Fitting a minibinder to a fungal But2 domain

A binder at this site must cover exposed nonpolar side chains while satisfying the backbone groups and charges of the loops around them. Burying nonpolar surface is generally favorable, but a polar group taken out of water needs a new partner. The target is a ubiquitin 3 binding protein But2 C-terminal domain-containing protein from Sordariomycetes, possibly one domain of it.

Target sequence: MAEPVKVPGHNNATYGPVPKKDQLLHVEFVEMAPSPVPVDQIFFLYLRGVMPPSDKDLGTAKLSITLSVVLPDGQHEDPKTYTVPLCTTAFGDAAHLSIRNATGAYVDHLGGGTNDILVDCAIPSVFLQTGTWTFETVASLDDGTCLFAMSLTQWLEGRLNH

Starting binder, 92 residues: SDEEFVKILVDGIAEGLSSKEVVKKILDLIEERGGDVELDESEEEMLEIAKKYAPPGFDEEKFREYYRLLKEVVKYVKKFKNIPFLRALVEN

Predicted starting complex, target first:
Amino acid sequence: MAEPVKVPGHNNATYGPVPKKDQLLHVEFVEMAPSPVPVDQIFFLYLRGVMPPSDKDLGTAKLSITLSVVLPDGQHEDPKTYTVPLCTTAFGDAAHLSIRNATGAYVDHLGGGTNDILVDCAIPSVFLQTGTWTFETVASLDDGTCLFAMSLTQWLEGRLNH
Amino acid sequence: SDEEFVKILVDGIAEGLSSKEVVKKILDLIEERGGDVELDESEEEMLEIAKKYAPPGFDEEKFREYYRLLKEVVKYVKKFKNIPFLRALVEN
Repeated sequence: MAEPVKVPGHNNATYGPVPKKDQLLHVEFVEMAPSPVPVDQIFFLYLRGVMPPSDKDLGTAKLSITLSVVLPDGQHEDPKTYTVPLCTTAFGDAAHLSIRNATGAYVDHLGGGTNDILVDCAIPSVFLQTGTWTFETVASLDDGTCLFAMSLTQWLEGRLNH
Repeated sequence: SDEEFVKILVDGIAEGLSSKEVVKKILDLIEERGGDVELDESEEEMLEIAKKYAPPGFDEEKFREYYRLLKEVVKYVKKFKNIPFLRALVEN
């Protein structure tokens, strides 16, 4: 089994589960502030990726986040996946995703060339059990093409018990 | 109303439910109401309501703990306006 490949930049993420070579968007870097991610505080994720020339319909891009936790005793539950369109959007006041193109203009979805994706968010500990959490993020098109995929695993302290 | 939330907490304590199970019930009630929620009562006011429903030997300290959890849950539900994401977190 090959060792995980670190995503460039200040982060604790690795490429996968889709092999890096099969990901259409070339990620130049991911900057996370802070890293590792705290609970109950705003963190930022800034991804710069270069889209090669393509006939594909980038407007169909979706972001799937698969969440899982391994509890301190080694127990775990089936992963849960949450999927949204990969577009400029907000989740109330708590989270925002924005996309800028090479000229710095805000756009609705990914385009050709350079894309800057900025996310701000907080992870509320009142919805978490304490454990080793994995956030597996896959961006893909309706035809199954993977744009990017990366995984972040870290210990988070939650406020829920079982 | 605040009384429905109080009942979830009182019943959860009496049944020995975990905080994970109680939060799931809180989210269920919020979804039944279309996602809108306000808590109007203070901790002491909610406790006084709880005493009207509670069985003998009711654990008031546990109720205060769960009330504070309820307030935090409601705070984030209002901030995110996205109960499916929050449910995905808690169901792990």

All structures and outcomes here are computed predictions, and real binding may differ.

Initially, binder helices 2, 4 and 5 gather around target Phe127. Binder residues 18 to 20 meet the target's C-terminal tail, and binder residues 79 to 82 follow the target loop from Phe91 to Ala94. Each round mutates the reference, meaning the best design so far.

Round 1 places Glu72Gln + Tyr76His + Phe80Glu on the binder, and predicted affinity roughly matches the reference, which is kept. The first two positions retain their partners. Binder Glu80 still touches target Ala94 but gives up contact with target Gly92, Cys121 and Pro124, suggesting that the phenyl ring is dispensable.

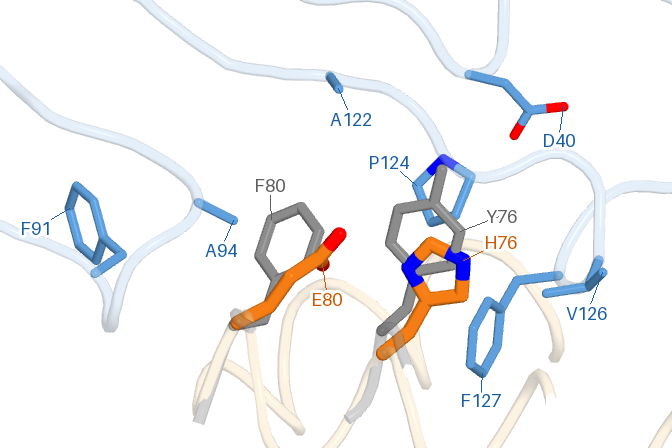
Phe80Glu and Tyr76His near target Ala94, Pro124 and Phe127, with old side chains gray, new ones orange and target residues blue. Dashes in these pictures mark polar contacts in a single prediction; the description keeps to bonds found in a majority of the models.

In round 2, the predicted effect of Tyr76Met + Leu89Ala is to reduce binding greatly. Binder Met76 keeps the tyrosine's partners. Binder Leu89 rests against target Leu67, Pro124, Phe127 and Leu128, whereas alanine scarcely reaches this patch. Poorer nonpolar filling is a likely cause, though neither mutation is tested alone.

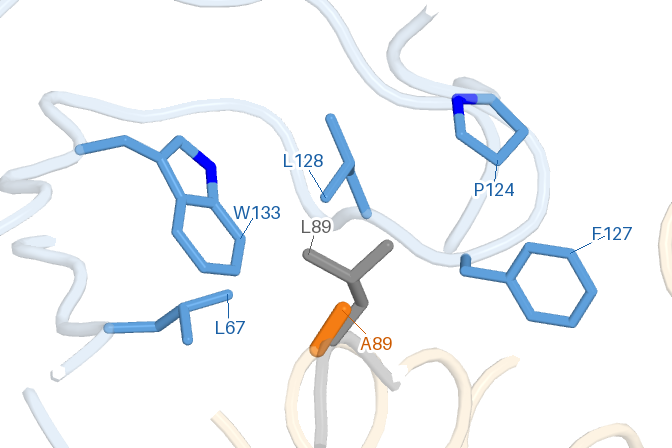
Leu89Ala with target Leu67, Phe127 and Leu128.

In the model for round 3, Glu72Asp + Asn82Ser + Phe85Arg appears to leave the design worse at binding. Binder Asp72 gains a salt bridge to target Arg159, and binder Arg85 still lies against target Tyr82. Serine, however, loses the asparagine's contacts with target Tyr82 and Phe91, and neighboring binder Phe80 loses a backbone hydrogen bond. These losses may outweigh the new charge pair.

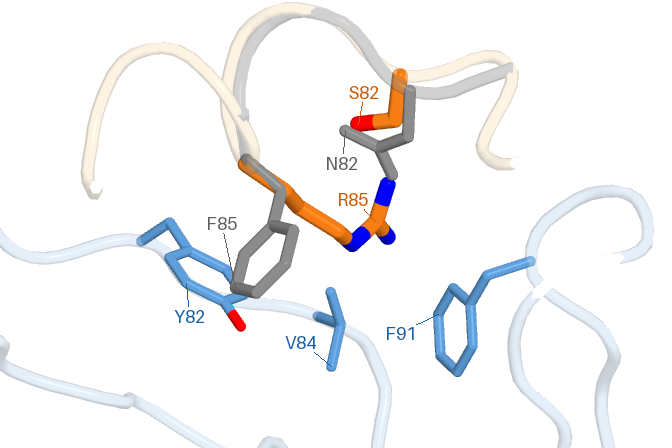
Phe85Arg and Asn82Ser with target Tyr82 and Phe91.

Round 4 sets Ser18Met + Tyr76Phe against the reference, and computed binding is far inferior. Binder Phe76 still covers target Pro124 and Phe127. Binder Met18 adds contact with target Asn161, while binder Ser19 and Lys20 lose hydrogen bonds to it. The larger side chain may disturb the tail, but the missing tyrosine hydroxyl could also matter.

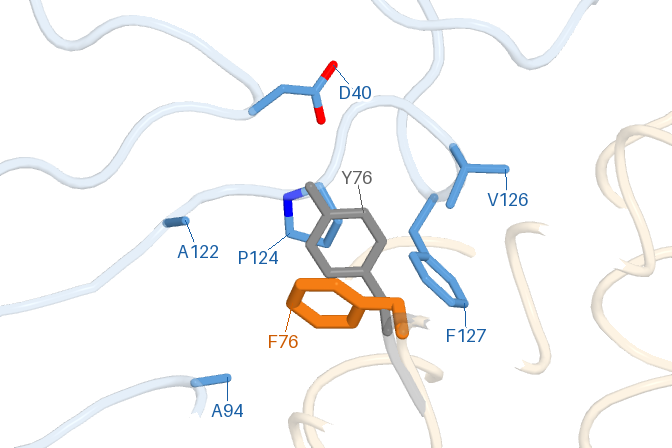
Tyr76Phe with target Asp40, Pro124 and Phe127.

For Leu69Tyr + Glu72Asp + Phe80Gly, in round 5, the model expects binding to hold. Glycine gives up all of the phenylalanine's steady contacts. Meanwhile, binder Tyr69 adds a hydrogen bond to the backbone of target Arg159, and binder Asp72 pairs with that arginine's charge. Gains and losses may cancel, and the reference stays.

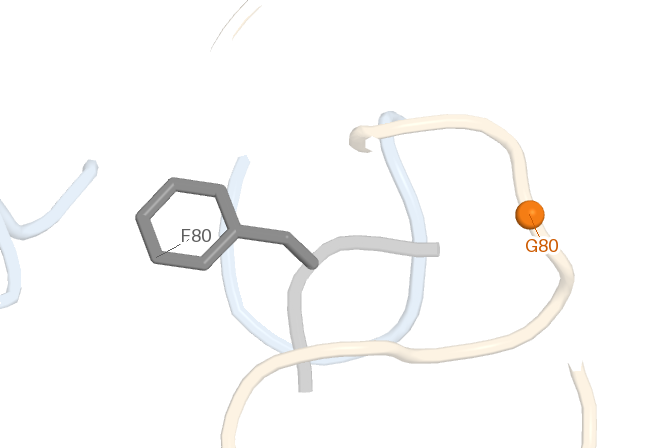
Phe80Gly, with the old binder laid onto the new pose.

Round 6 introduces Lys20Tyr + Leu86Tyr + Val90Phe, and predicted affinity decreases sharply. Binder Tyr86 gains contact with target Pro124, but binder Tyr20 cannot keep the lysine's salt bridge to target Glu77. Binder Phe90 loses the backbone hydrogen bond that valine makes with target Phe127, perhaps because the added rings crowd the interface.

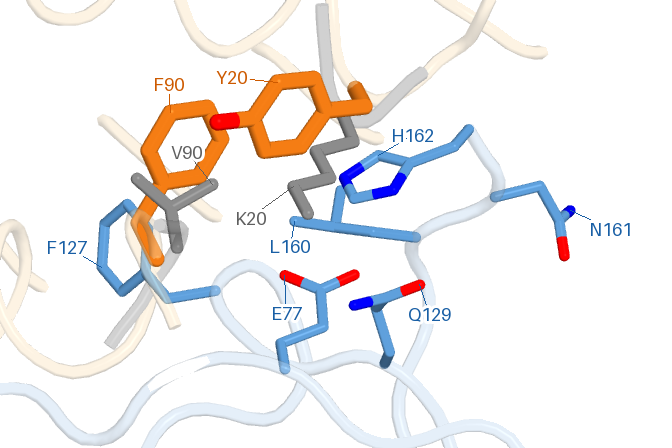
Lys20Tyr and Val90Phe with target Glu77, Phe127 and Leu160.

In round 7, the modelled effect of Ser18His + Ser19Arg + Val90Met is to reduce binding severely. Binder Met90 preserves the valine's contacts. Binder Ser19 hydrogen-bonds to target Asn161, whereas arginine bonds elsewhere along the tail and brings its positive charge close to target Arg159. Repulsion and the rearranged bonding are plausible causes.

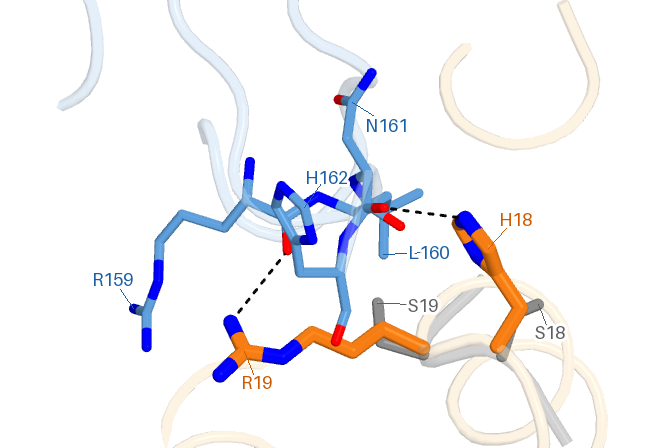
Ser19Arg and Ser18His with target Arg159 through His162.

In round 8, Asn82Leu + Leu89Met + Asn92Gln appears to leave modelled binding no better or worse. Binder Leu82 keeps the asparagine's packing without its hydrogen bond, and binder Gln92 extends to target Ser68, Val69 and Asp78. Binder Met89 still covers target Leu67, Phe127 and Leu128, consistent with a need for nonpolar bulk there. The starting design remains the reference.

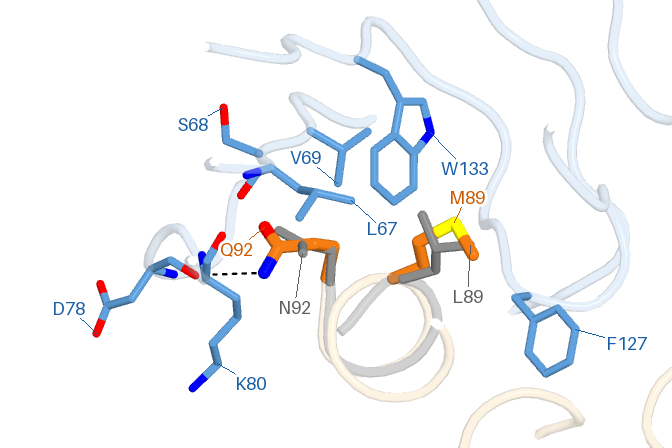
Asn92Gln and Leu89Met with target Leu67, Phe127 and Trp133.

Round 9 compares Pro84Arg + Glu91Asp + Asn92Val with the reference, and predicted binding is superior. Binder Arg84 and Asp91 keep their respective partners, target Tyr82 and Lys80. Binder Val92 loses a hydrogen bond to target Gln129 but adds target Ser68, Val69 and Lys80 to its contacts with Leu67 and Trp133. A compact nonpolar group may suit these strands, although its contribution is not isolated. All three mutations are carried forward.

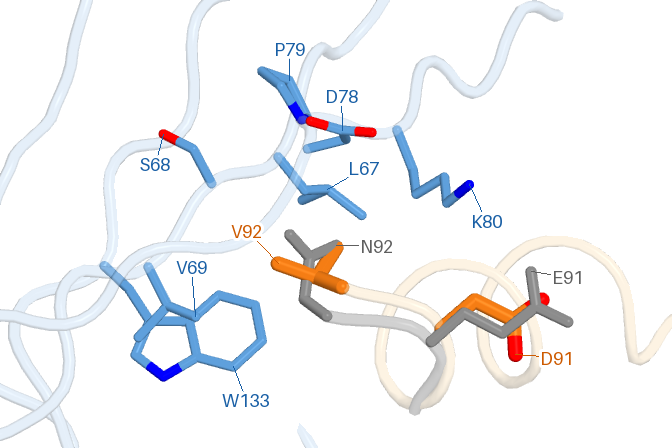
Asn92Val and Glu91Asp with target Leu67, Val69, Lys80 and Trp133.

For Val23Tyr + Tyr76Arg, in round 10, the model expects binding to fall steeply. Binder Arg76 gains a salt bridge to target Asp40, while binder Tyr23 loses the valine's contact with target Phe127. Disturbed packing, or the cost of placing a charge against nonpolar surface, may overwhelm the gain.

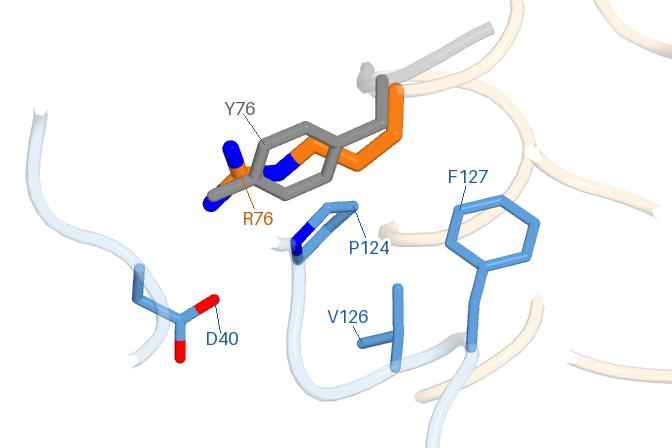
Tyr76Arg with target Asp40, Pro124 and Phe127.

Round 11 puts Asn82Asp + Leu86Phe on the binder, and predicted affinity increases. Binder Asp82 settles against target Phe91, which the asparagine only grazes in the current reference. Binder Phe86 keeps the leucine's partners, target Pro124 and Phe127, and its flat ring may fit their rings better. Either mutation could be responsible, and both enter the reference.

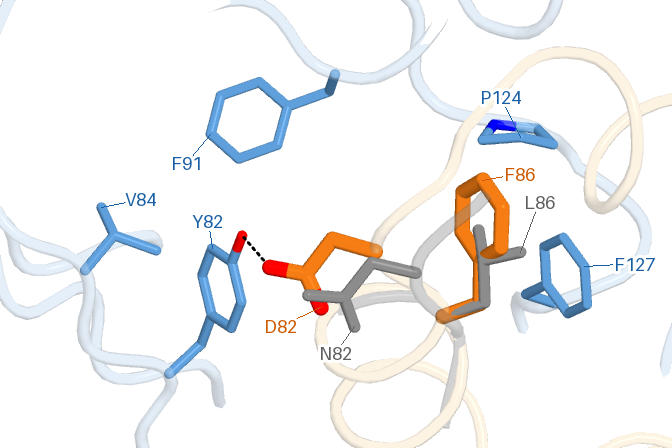
Leu86Phe and Asn82Asp with target Phe91, Pro124 and Phe127.

In round 12, Ser18Thr + Ser19Asp does essentially nothing to predicted binding and is not retained. Several hydrogen bonds to target Asn161 disappear, although binder Asp19 still bonds to its backbone and touches target Leu160. Lost tail bonds alone therefore seem insufficient to explain the earlier setbacks.

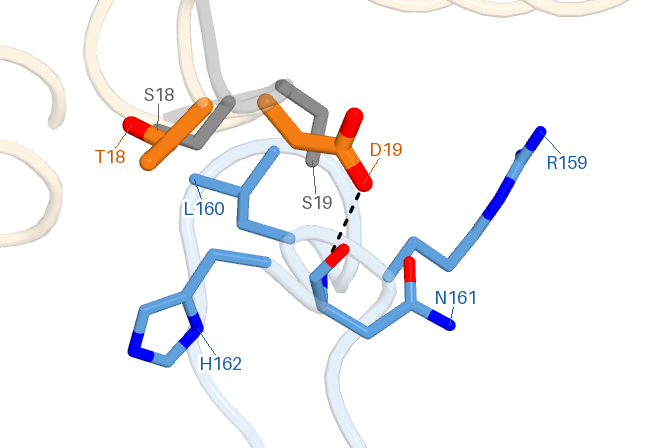
Ser19Asp and Ser18Thr with target Leu160, Asn161 and His162.

In the model for round 13, Val6Ile + Tyr76Trp + Lys79Arg appears to leave binding neither stronger nor weaker. Binder position 6 has no steady target contact in either form. Binder Trp76 reaches further than tyrosine, to target Asp40 and Ala122, and binder Arg79 adds a backbone hydrogen bond to target Ala94. The extra contacts bring no evident benefit, and the reference stands.

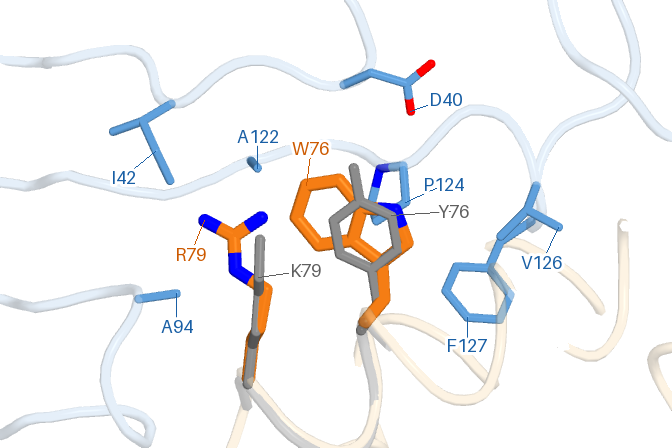
Tyr76Trp and Lys79Arg with target Asp40, Ala94 and Ala122.

Round 14 sets Tyr76Trp + Lys79Arg + Phe80Ile against the reference, and computed binding is superior. Comparison with round 13 points to Phe80Ile in this background, provided Val6Ile is neutral. Isoleucine touches target Ala94 and Ala95, as phenylalanine does, but binder Lys81 and Arg84 gain hydrogen bonds to the backbones of target Phe91 and Thr83, respectively. The branched side chain may help seat the binder loop. This variant becomes the reference.

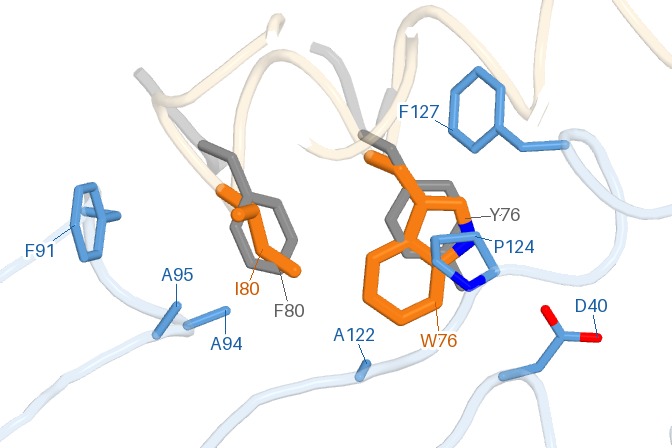
Phe80Ile and Tyr76Trp with target Phe91, Ala94, Ala95 and Pro124.

For Ala14Ser + Arg68Glu + Asp82Asn, in round 15, the model expects binding to hold, so the reference is unchanged. Binder positions 14 and 68 make little or no target contact. Binder Asn82, like aspartate, hydrogen-bonds to target Tyr82 and touches target Phe91. The negative charge thus seems unnecessary, which hints that Leu86Phe matters more in round 11.

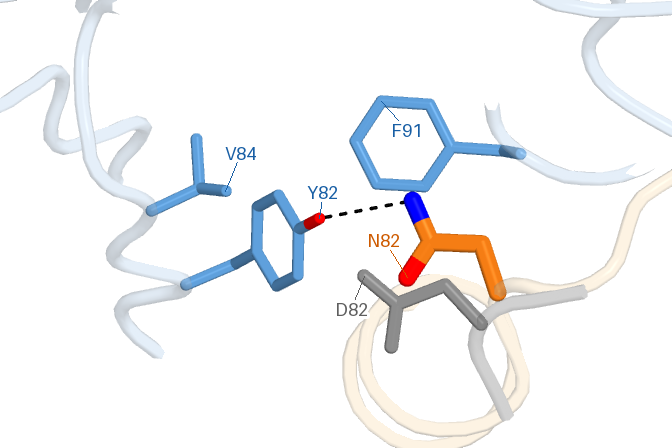
Asp82Asn with target Tyr82 and Phe91.

Round 16 places Ser18Gly + Asp82Lys + Val92Tyr on the binder, and predicted affinity decreases greatly. Binder Tyr92 spreads further than valine and hydrogen-bonds to the backbones of target Leu67, Asp78 and Lys80. However, binder Gly18 nearly lets go of the tail, and binder Lys82 loses target Tyr82. These losses may dominate, or the tyrosine may fit poorly despite its contacts.

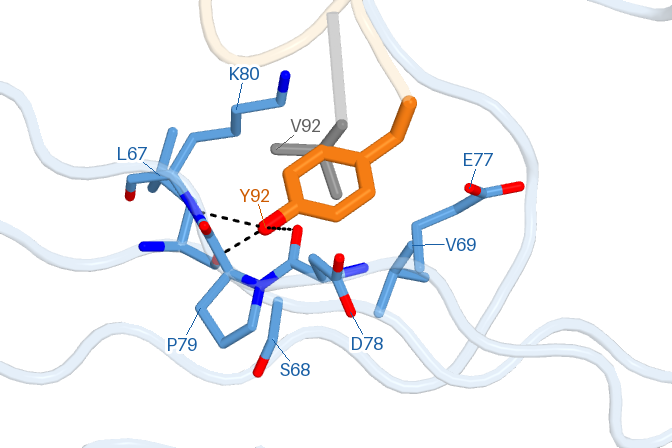
Val92Tyr with target Leu67, Asp78 and Lys80.

The best design is that of round 14, which is predicted to bind far better than the start. It carries Tyr76Trp + Lys79Arg + Phe80Ile + Asn82Asp + Pro84Arg + Leu86Phe + Glu91Asp + Asn92Val.

Final sequence: SDEEFVKILVDGIAEGLSSKEVVKKILDLIEERGGDVELDESEEEMLEIAKKYAPPGFDEEKFREYYRLLKEVVKWVKRIKDIRFFRALVDV

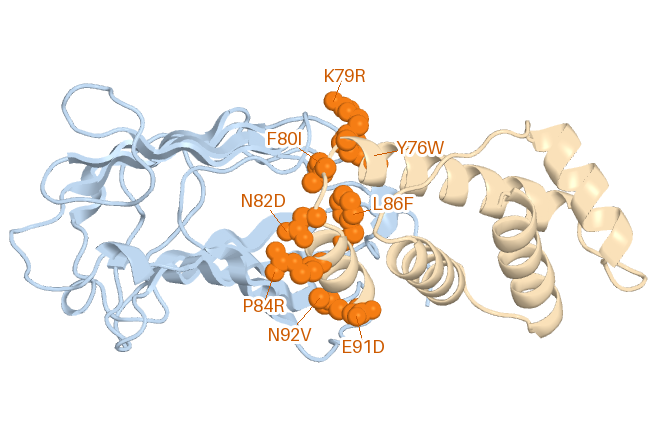
The final complex, with the target pale blue, the binder pale orange and mutated side chains as orange spheres.

The predictions favor a nonpolar center around target Pro124, Val126 and Phe127, built from binder Val23, Leu27, Val73, Phe86 and Val90, with leucine or methionine at 89 and tyrosine or tryptophan at 76. Around it, they favor binder Ile80 against target Ala94 and Ala95, aspartate or asparagine at binder position 82 beside target Tyr82, binder Val92 on the target strands, and small polar residues at binder positions 18 and 19 along the tail.

The changes to avoid are inferred from combined mutations, so each is tentative. On the binder, they are alanine at 89, large rings at 23 or 90, bulky residues at 18 to 20, and positive charge at 19, 76 or 82. A new salt bridge or extra hydrogen bonds do not ensure better predicted binding when existing contacts are given up alongside them.